Substitutions in a nanobody against a DUF4625 domain protein

The surface this nanobody covers is a patch of strands, neighbouring loops and the C-terminal tail of a DUF4625 domain-containing protein from unclassified Flavobacteriales. It mixes exposed methionines with acidic side chains and available backbone groups. Every structure and outcome here is a computational prediction, with no laboratory measurement behind it.

Target sequence: MNKLLFFLSISIIFNSCEVENNKIINYPSISIINPSQELFNTGQDINIDILISHDEVIDNILYIETCECTNENFNTLELIELKNVFQNEWNYQKTISTINIPTDVMCDYNIEISAEDISGNERSKSIYFHLMSMNEN

Starting nanobody: EVQLVESGGGLVQPGGSLRLSCAASGYTFSTSGSGWYRQAPGKGREFVAAIFVGGITNYADSVKGRFTISRDNSKNTVYLQMNSLRAEDTAVYYCAASRGGFVVFYYWGQGTQVTVSS

A model of the two together, with the target as the first chain:
């Protein structure tokens, strides 16, 4: 099953309270601070900066980063699955180096991130961005 | 149904020129990437050139300075102008297209033969 079939979700989660059967439900908030560009030039570092926060307790976090390239030898998958986090905040920062990707290889990146609180309330967010080298002829 | 139909191939002498065309249908051409690949007998398919939204282009080192990719959104057509042709350019040339917003090519044409020979 291709996880890229996840629905794009609008994660406006500050106001995640939903009223259902006289109960207010408060959901986790997901902020993808970086990447903020949709297109990166080969050789450029790609910074990932994600903040997950919640007024209650975050229980599970799933981070999926896929790279599908025109040369499949450069495809990558990174999966981070955290259980029993038991915190109200989680920060994730990394740098993706692209210096070893040949200039004639182009790639599609997708990041899927989800957070579930101790009560089972879940939010998800997905972004995509691309890597290519623009060269003159 | 997505279709990519190449044309313009043929026999040409070394140093000559050809212009390949690829007529596209069945998808939103203006928001998708387009490209050319080629395959010589006994070899794998190799990248030649690509053009994406905003006019961003990429060329294989072996064709830089000799080949130019371009497109015309009003005709849903991508072109490859091939100049200073060499025997090594002999191959079947395939048109390729990405799905909207992506750079990896998903759709492929049937190919057109280019033969560079004296």
């Amino acid at each position: 099953m291709n996880k890229l079939l996840f629905f794009l979700s609008i994660s406006i989660i500050f106001n995640s309270c939903e009223v259902e059967n006289n109960k207010i439900i408060n959901y986790p908030s997901i902020s993808i601070i970086n990447p903020s560009q949709e297109l990166f030039n080969t050789g450029q570092d790609i910074n990932i900066d994600i903040l997950i926060s919640h007024d209650e307790v975050i229980d599970n976090i799933l981070y999926i980063e896929t790279c599908e390239c025109t040369n499949e030898n450069f495809n990558t998958l990174e999966l981070i699955e955290l259980k029993n986090v038991f915190q109200n905040e989680w920060n994730y920062q990394k740098t993706i180096s692209t210096i070893n990707i040949p200039t004639d290889v182009m790639c599609d990146y997708n990041i899927e991130i989800s957070a579930e609180d101790i009560s089972g309330n879940e939010r998800s967010k997905s972004i995509y961005f691309h890597l290519m080298s623009m060269n003159e002829n | 149904e997505v279709q990519l139909v190449e044309s313009g191939g043929g026999l040409v002498q070394p140093g000559g020129s050809l212009r390949l065309s690829c007529a596209a249908s069945g998808y939103t051409f203006s928001t998708s990437g387009s490209g050319w690949y080629r395959q010589a007998p006994g070899k794998g398919r190799e990248f030649v050139a690509a053009i994406f939204v905003g006019g961003i282009t990429n060329y294989a080192d072996s064709v830089k300075g000799r080949f130019t990719i371009s497109r015309d959104n009003s005709k849903n057509t991508v072109y490859l102008q091939m100049n200073s042709l060499r025997a090594e350019d002999t191959a079947v040339y395939y048109c390729a297209a990405s799905r909207g917003g992506f750079v990896v090519f998903y759709y492929w044409g049937q190919g057109t033969q280019v033969t560079v020979s004296s």

Numbering runs sequentially along each chain and follows no antibody scheme. Substitutions are always in the binder, and each candidate is built from and compared with the template, meaning the best design so far.

1. Gly101Pro + Val103Trp, both in CDR3. The backbone of Gly101 hydrogen-bonds to target His130, while Val103 sits against target Met106, Cys107, His130 and Met132 and makes a backbone hydrogen bond to target Asp108. Predicted affinity decreases sharply, and no reliable binding pose emerges. Proline removes a backbone NH and tryptophan adds considerable bulk, so either could disrupt this closely fitted stretch.

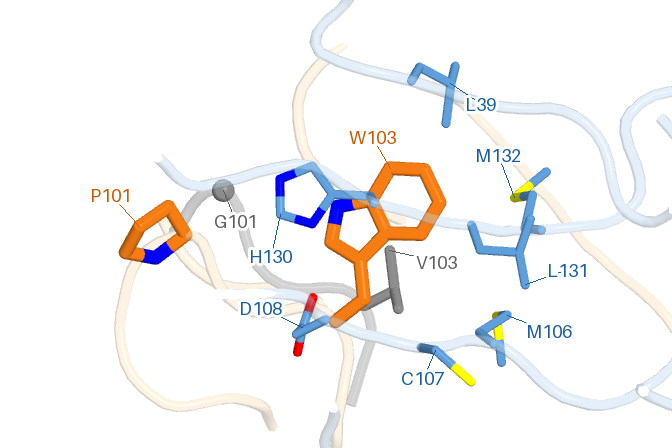
Val103Trp and Gly101Pro near target Met106, Asp108 and His130, with old side chains in gray, new ones in orange and target residues in blue. In every panel, a dashed line is a polar contact in that particular model; the text follows the consensus of the predictions, so the two can differ.

2. Ala50Leu + Val103Leu. Ala50, in CDR2, touches target Met106, as does Val103. The candidate scores far below the template and cannot be placed with confidence. Both substitutions stay hydrophobic, but two larger side chains may crowd the same methionine.

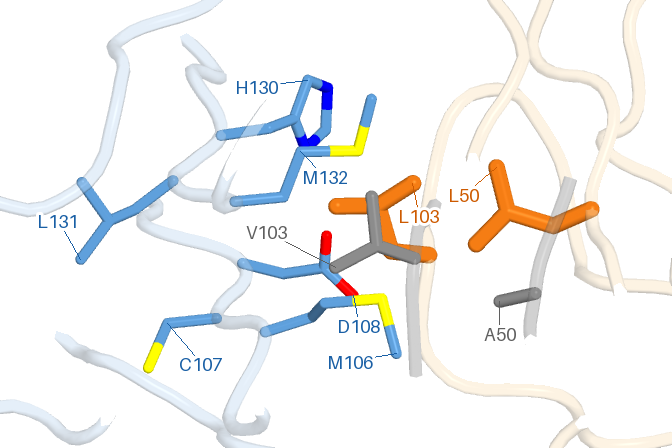
Val103Leu and Ala50Leu with target Met106, Cys107 and Met132.

3. Asn58Tyr + Phe102Asn. Asn58, in CDR2, hydrogen-bonds to the backbone of target Thr103 and Ser133, and Phe102, in CDR3, rests against target Asp108. The result is a large decrease in predicted affinity, with the binding mode left uncertain. A tyrosine ring is unlikely to reproduce the small amide's hydrogen bonds, although the change at 102 could also contribute.

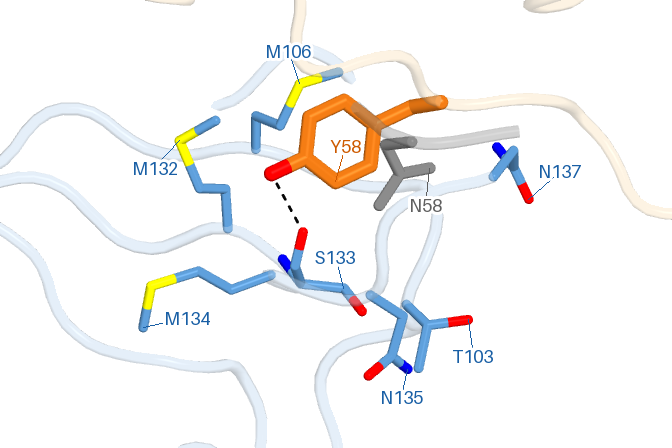
Asn58Tyr beside target Thr103, Ser133 and Asn135.

4. Val103Thr + Val104Tyr. Next to Val103, binder Val104 contacts target Glu68 and Cys69 and forms another backbone hydrogen bond to target Asp108. This pair lands far below the template, without a dependable pose. Threonine keeps valine's shape but brings a hydroxyl into a largely nonpolar site, and tyrosine may be too big for the adjacent one.

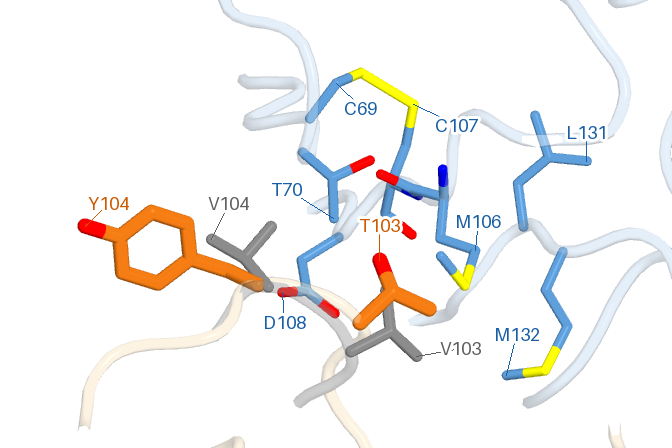
Val104Tyr and Val103Thr, laid onto the earlier design's pose, near target Cys69, Thr70, Met106 and Asp108.

5. Tyr59His. At the end of CDR2, Tyr59 lies along Glu136 and Asn137 of the target's tail, with its backbone hydrogen-bonded to target Asn135. Predicted affinity is essentially unchanged, and the template stays. Histidine makes no persistent contact, and hydrogen bonds from binder Thr57, Phe67 and Thr68 to the tail also disappear. Losing these at so little cost suggests that the tail's tip contributes only modestly.

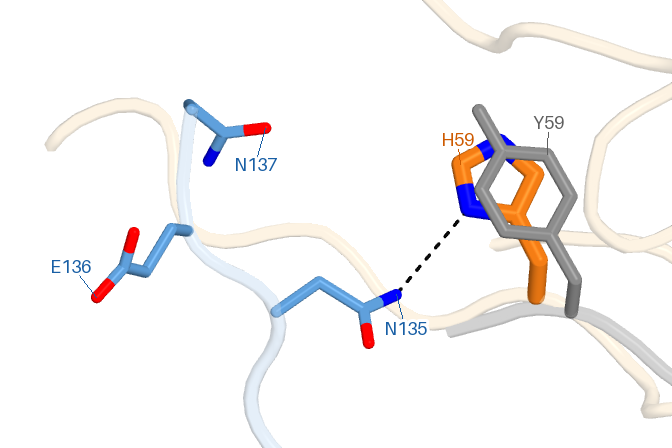
Tyr59His with target Asn135, Glu136 and Asn137.

6. Gly101Thr + Val103His. This changes the glycine bonded to target His130 and the valine lying among target Met106, Cys107 and Met132. The candidate scores far below the template, and its placement is unresolved. A polar ring may fit the valine's site poorly, and a beta-branched residue at 101 may strain the loop.

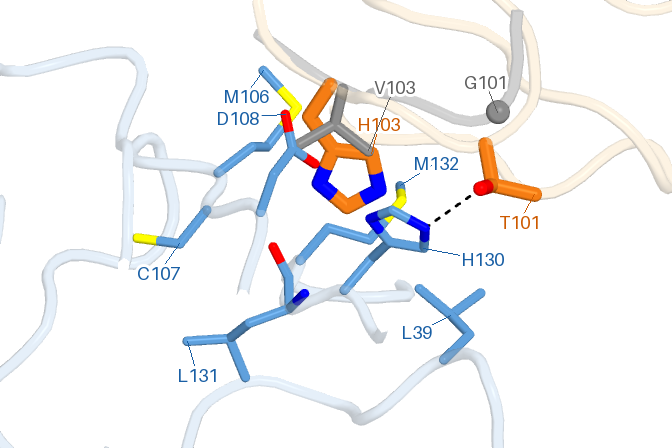
Val103His and Gly101Thr near target Met106, His130 and Met132.

7. Asn58Arg. Here the asparagine that bonds to the backbone of target Thr103 and Ser133 is replaced on its own. Predicted affinity decreases, and no trustworthy pose is found. Arginine has hydrogen-bond donors to spare, so the likely problem is geometry: it is much longer than asparagine and lacks its side-chain acceptor.

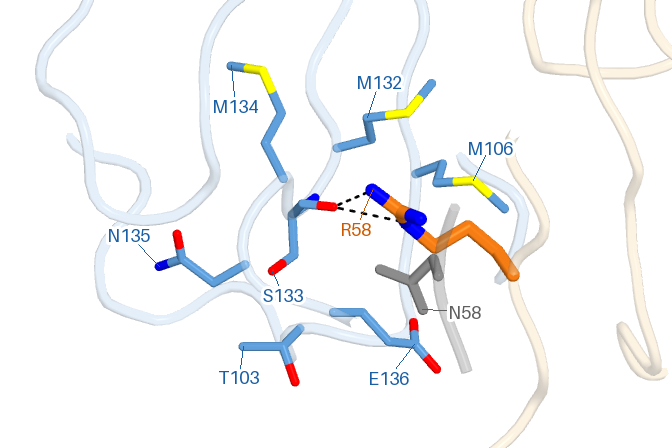
Asn58Arg among target Thr103, Ser133 and Asn135.

8. Tyr59Arg + Phe102Pro. The tyrosine runs along the target's tail, and the phenylalanine touches target Asp108. Predicted affinity falls steeply, leaving no well-defined complex. Since position 59 tolerates histidine, suspicion leans toward proline distorting the CDR3 backbone, but arginine is not tested separately there.

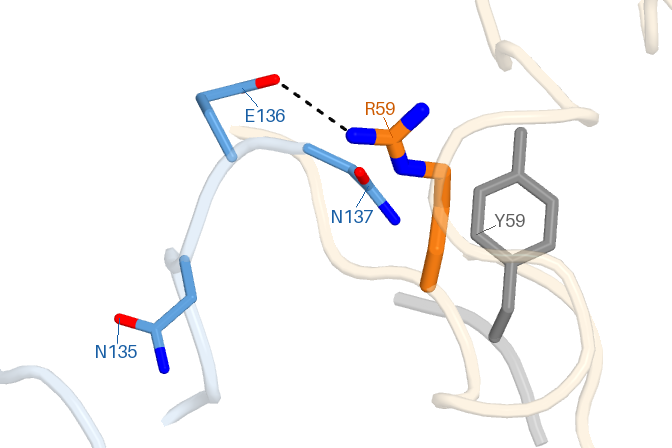
Tyr59Arg next to target Asn135, Glu136 and Asn137.

9. Gly55Asp + Gly101Arg. Gly55, in CDR2, has no regular contact with the target, and Gly101 offers only its backbone bond to target His130. The candidate scores above the template and replaces it. Arg101 keeps that bond and leans against target Tyr128, while binder Asn58 gains a hydrogen bond to target Asn135. Asp55 remains out of contact, which makes the arginine the more plausible contributor, though the pair is not separated.

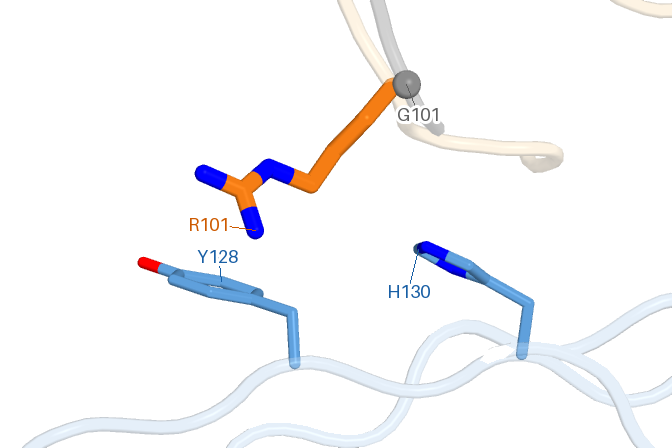
Gly101Arg with target Tyr128 and His130.

10. Phe102Arg. In the new template, Phe102 touches target Asp108 and Tyr128. Predicted affinity increases, and the substitution is carried forward. Arg102 still lies against Asp108 and now forms salt bridges with both it and target Glu68. Binder Arg101 also trades its Tyr128 contact for a salt bridge to target Glu38. A positive side chain appears to suit this acidic patch better than an uncharged ring.

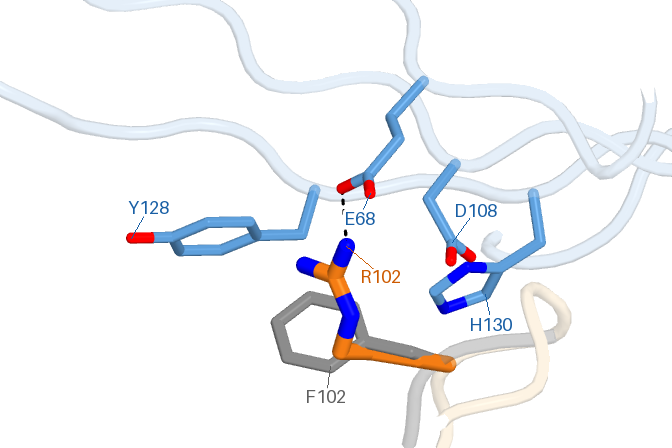
Phe102Arg with target Glu68, Asp108, Tyr128 and His130.

11. Tyr106Arg. Binder Tyr106, late in CDR3, makes no lasting contact with the target. The candidate scores about level with the template and is not kept. The arginine does not engage the target either. Elsewhere, binder Phe52 exchanges target Met106 for Leu39, and binder Asn58 and Val104 pick up target Met132 and Thr70, respectively. Positive charge seems to add little without a partner in reach.

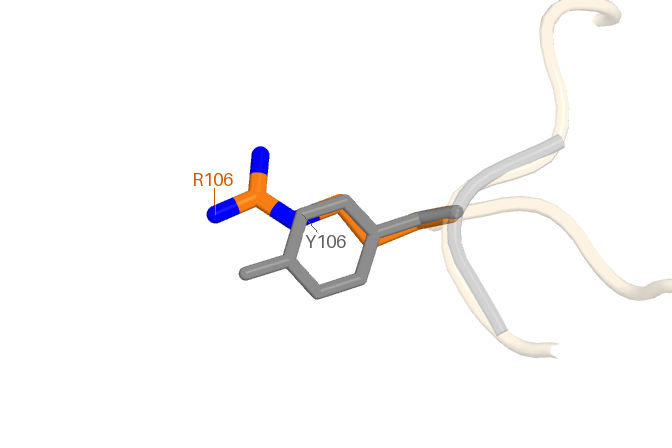
Tyr106Arg, with no target residue close enough to be drawn.

12. Ile56Tyr + Asn58Tyr, both in CDR2. Ile56 nestles against target Leu39, Met132 and Met134, while Asn58 bonds to target Thr103, Ser133 and Asn135. A large drop in predicted affinity follows, and the pose becomes uncertain. Two aromatic rings may overfill this region, and losing the asparagine's hydrogen bonds could account for much of the drop.

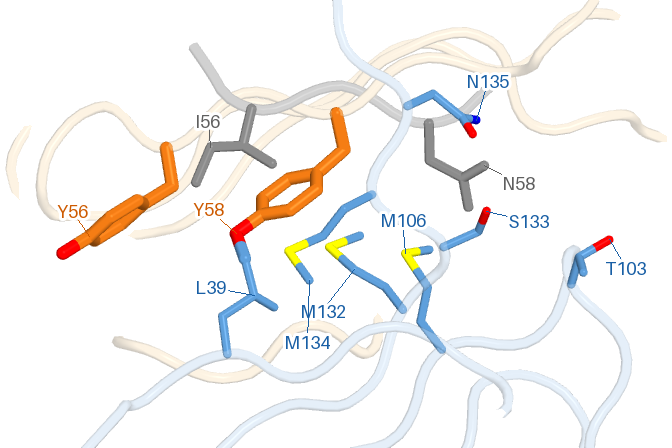
Asn58Tyr and Ile56Tyr near target Leu39, Thr103, Met132 and Met134.

13. Ser34Met + Tyr106Asp. Neither Ser34, in CDR1, nor Tyr106 consistently touches the target. Predicted affinity increases, making this the new template. Both new side chains also stay clear of the target, and the only added contact is between binder Val104 and target Thr70. That contact also appears with Tyr106Arg, without benefit, so the contacts do not explain the gain. An indirect effect on CDR3 shape is possible.

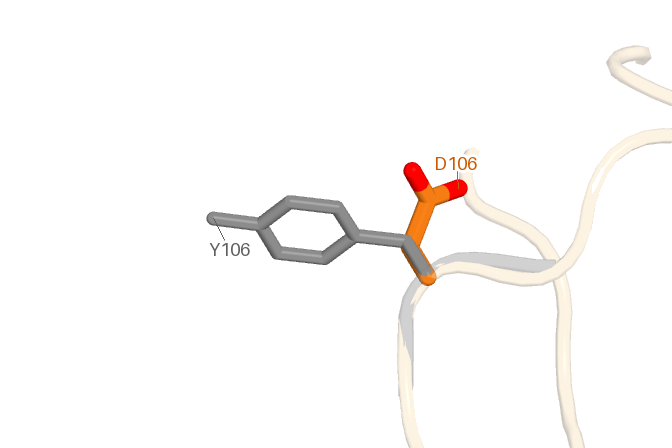
Tyr106Asp, with no target residue near enough to show.

14. Asn58Ala + Val103Trp. Asn58 hydrogen-bonds to target Thr103 and Asn135 and touches Ser133, while Val103 fits against target Met106, Cys107 and His130. The candidate falls far below the template and yields no convincing pose. Alanine cannot make the amide's hydrogen bonds, and tryptophan probably needs more room than the valine's site offers.

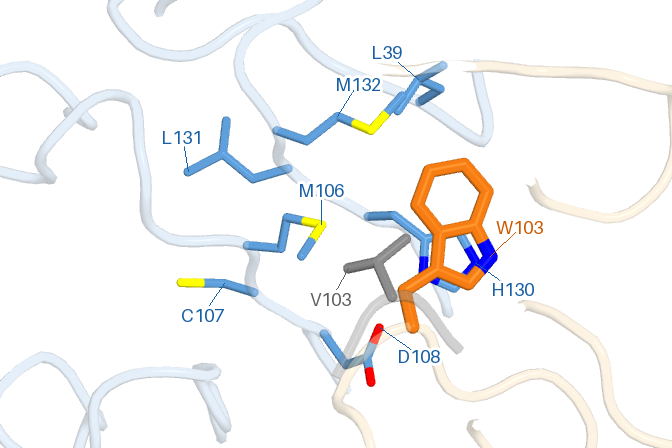
Val103Trp with target Met106, Cys107, Asp108 and His130.

15. Arg101Gln + Val104Ile. Arg101 pairs with target Glu38, and Val104 contacts target Glu68, Cys69, Thr70 and Asp108. Predicted affinity decreases, so the template stands. Isoleucine retains all the valine's contacts, and glutamine keeps the backbone bond to target His130 but loses the salt bridge. That loss is the likelier cause, although the extra bulk at 104 cannot be excluded.

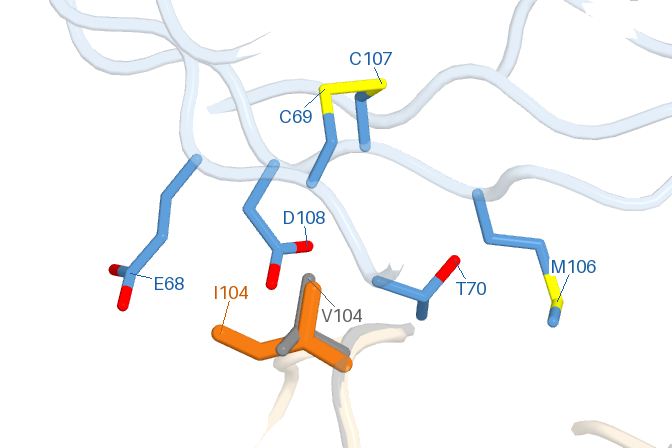
Val104Ile beside target Glu68, Cys69, Thr70 and Asp108.

The best design overall is candidate 13, carrying Ser34Met + Gly55Asp + Gly101Arg + Phe102Arg + Tyr106Asp. Its predicted affinity is far above that of the starting nanobody, and its interface is modelled with confidence.

Final nanobody: EVQLVESGGGLVQPGGSLRLSCAASGYTFSTSGMGWYRQAPGKGREFVAAIFVGDITNYADSVKGRFTISRDNSKNTVYLQMNSLRAEDTAVYYCAASRGRRVVFDYWGQGTQVTVSS

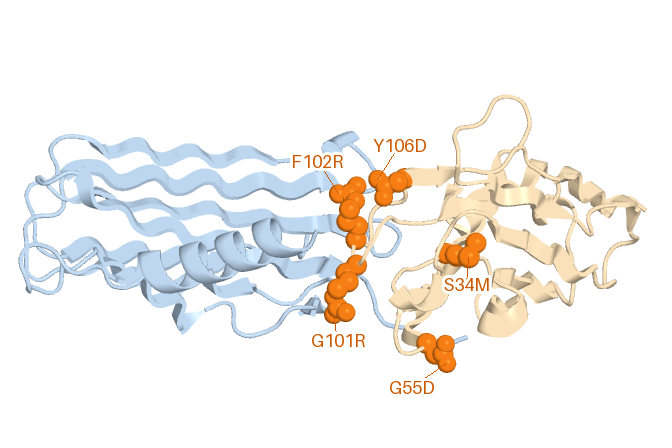
The whole final complex, with the target in pale blue, the binder in pale orange and the side chains that differ from the start as orange spheres.

For this target, the predictions favor a CDR3 with two positive residues followed by two compact hydrophobic ones. Binder Arg101 pairs with target Glu38, and Arg102 with target Glu68 and Asp108, the latter substitution having the most direct support. Binder Val103 and Val104 fit the surface around target Cys107 and Cys69 and hold Asp108 through their backbone. Every candidate that replaces Val103 scores far lower, though always with a second substitution present.

Around that core, binder Phe47, Phe52, Ile56 and Phe105 provide hydrophobic cover for the target's methionines, and position 58 favors asparagine, whose short amide reaches the target backbone. Position 59 accepts histidine as well as tyrosine. Binder Met34, Asp55 and Asp106 come with improved candidates, but their individual roles are unresolved. The predictions argue against replacing Asn58 and, less conclusively, against bulky or polar residues at 103, a large ring at 104, proline at 101 or 102, and removing the charge at 101.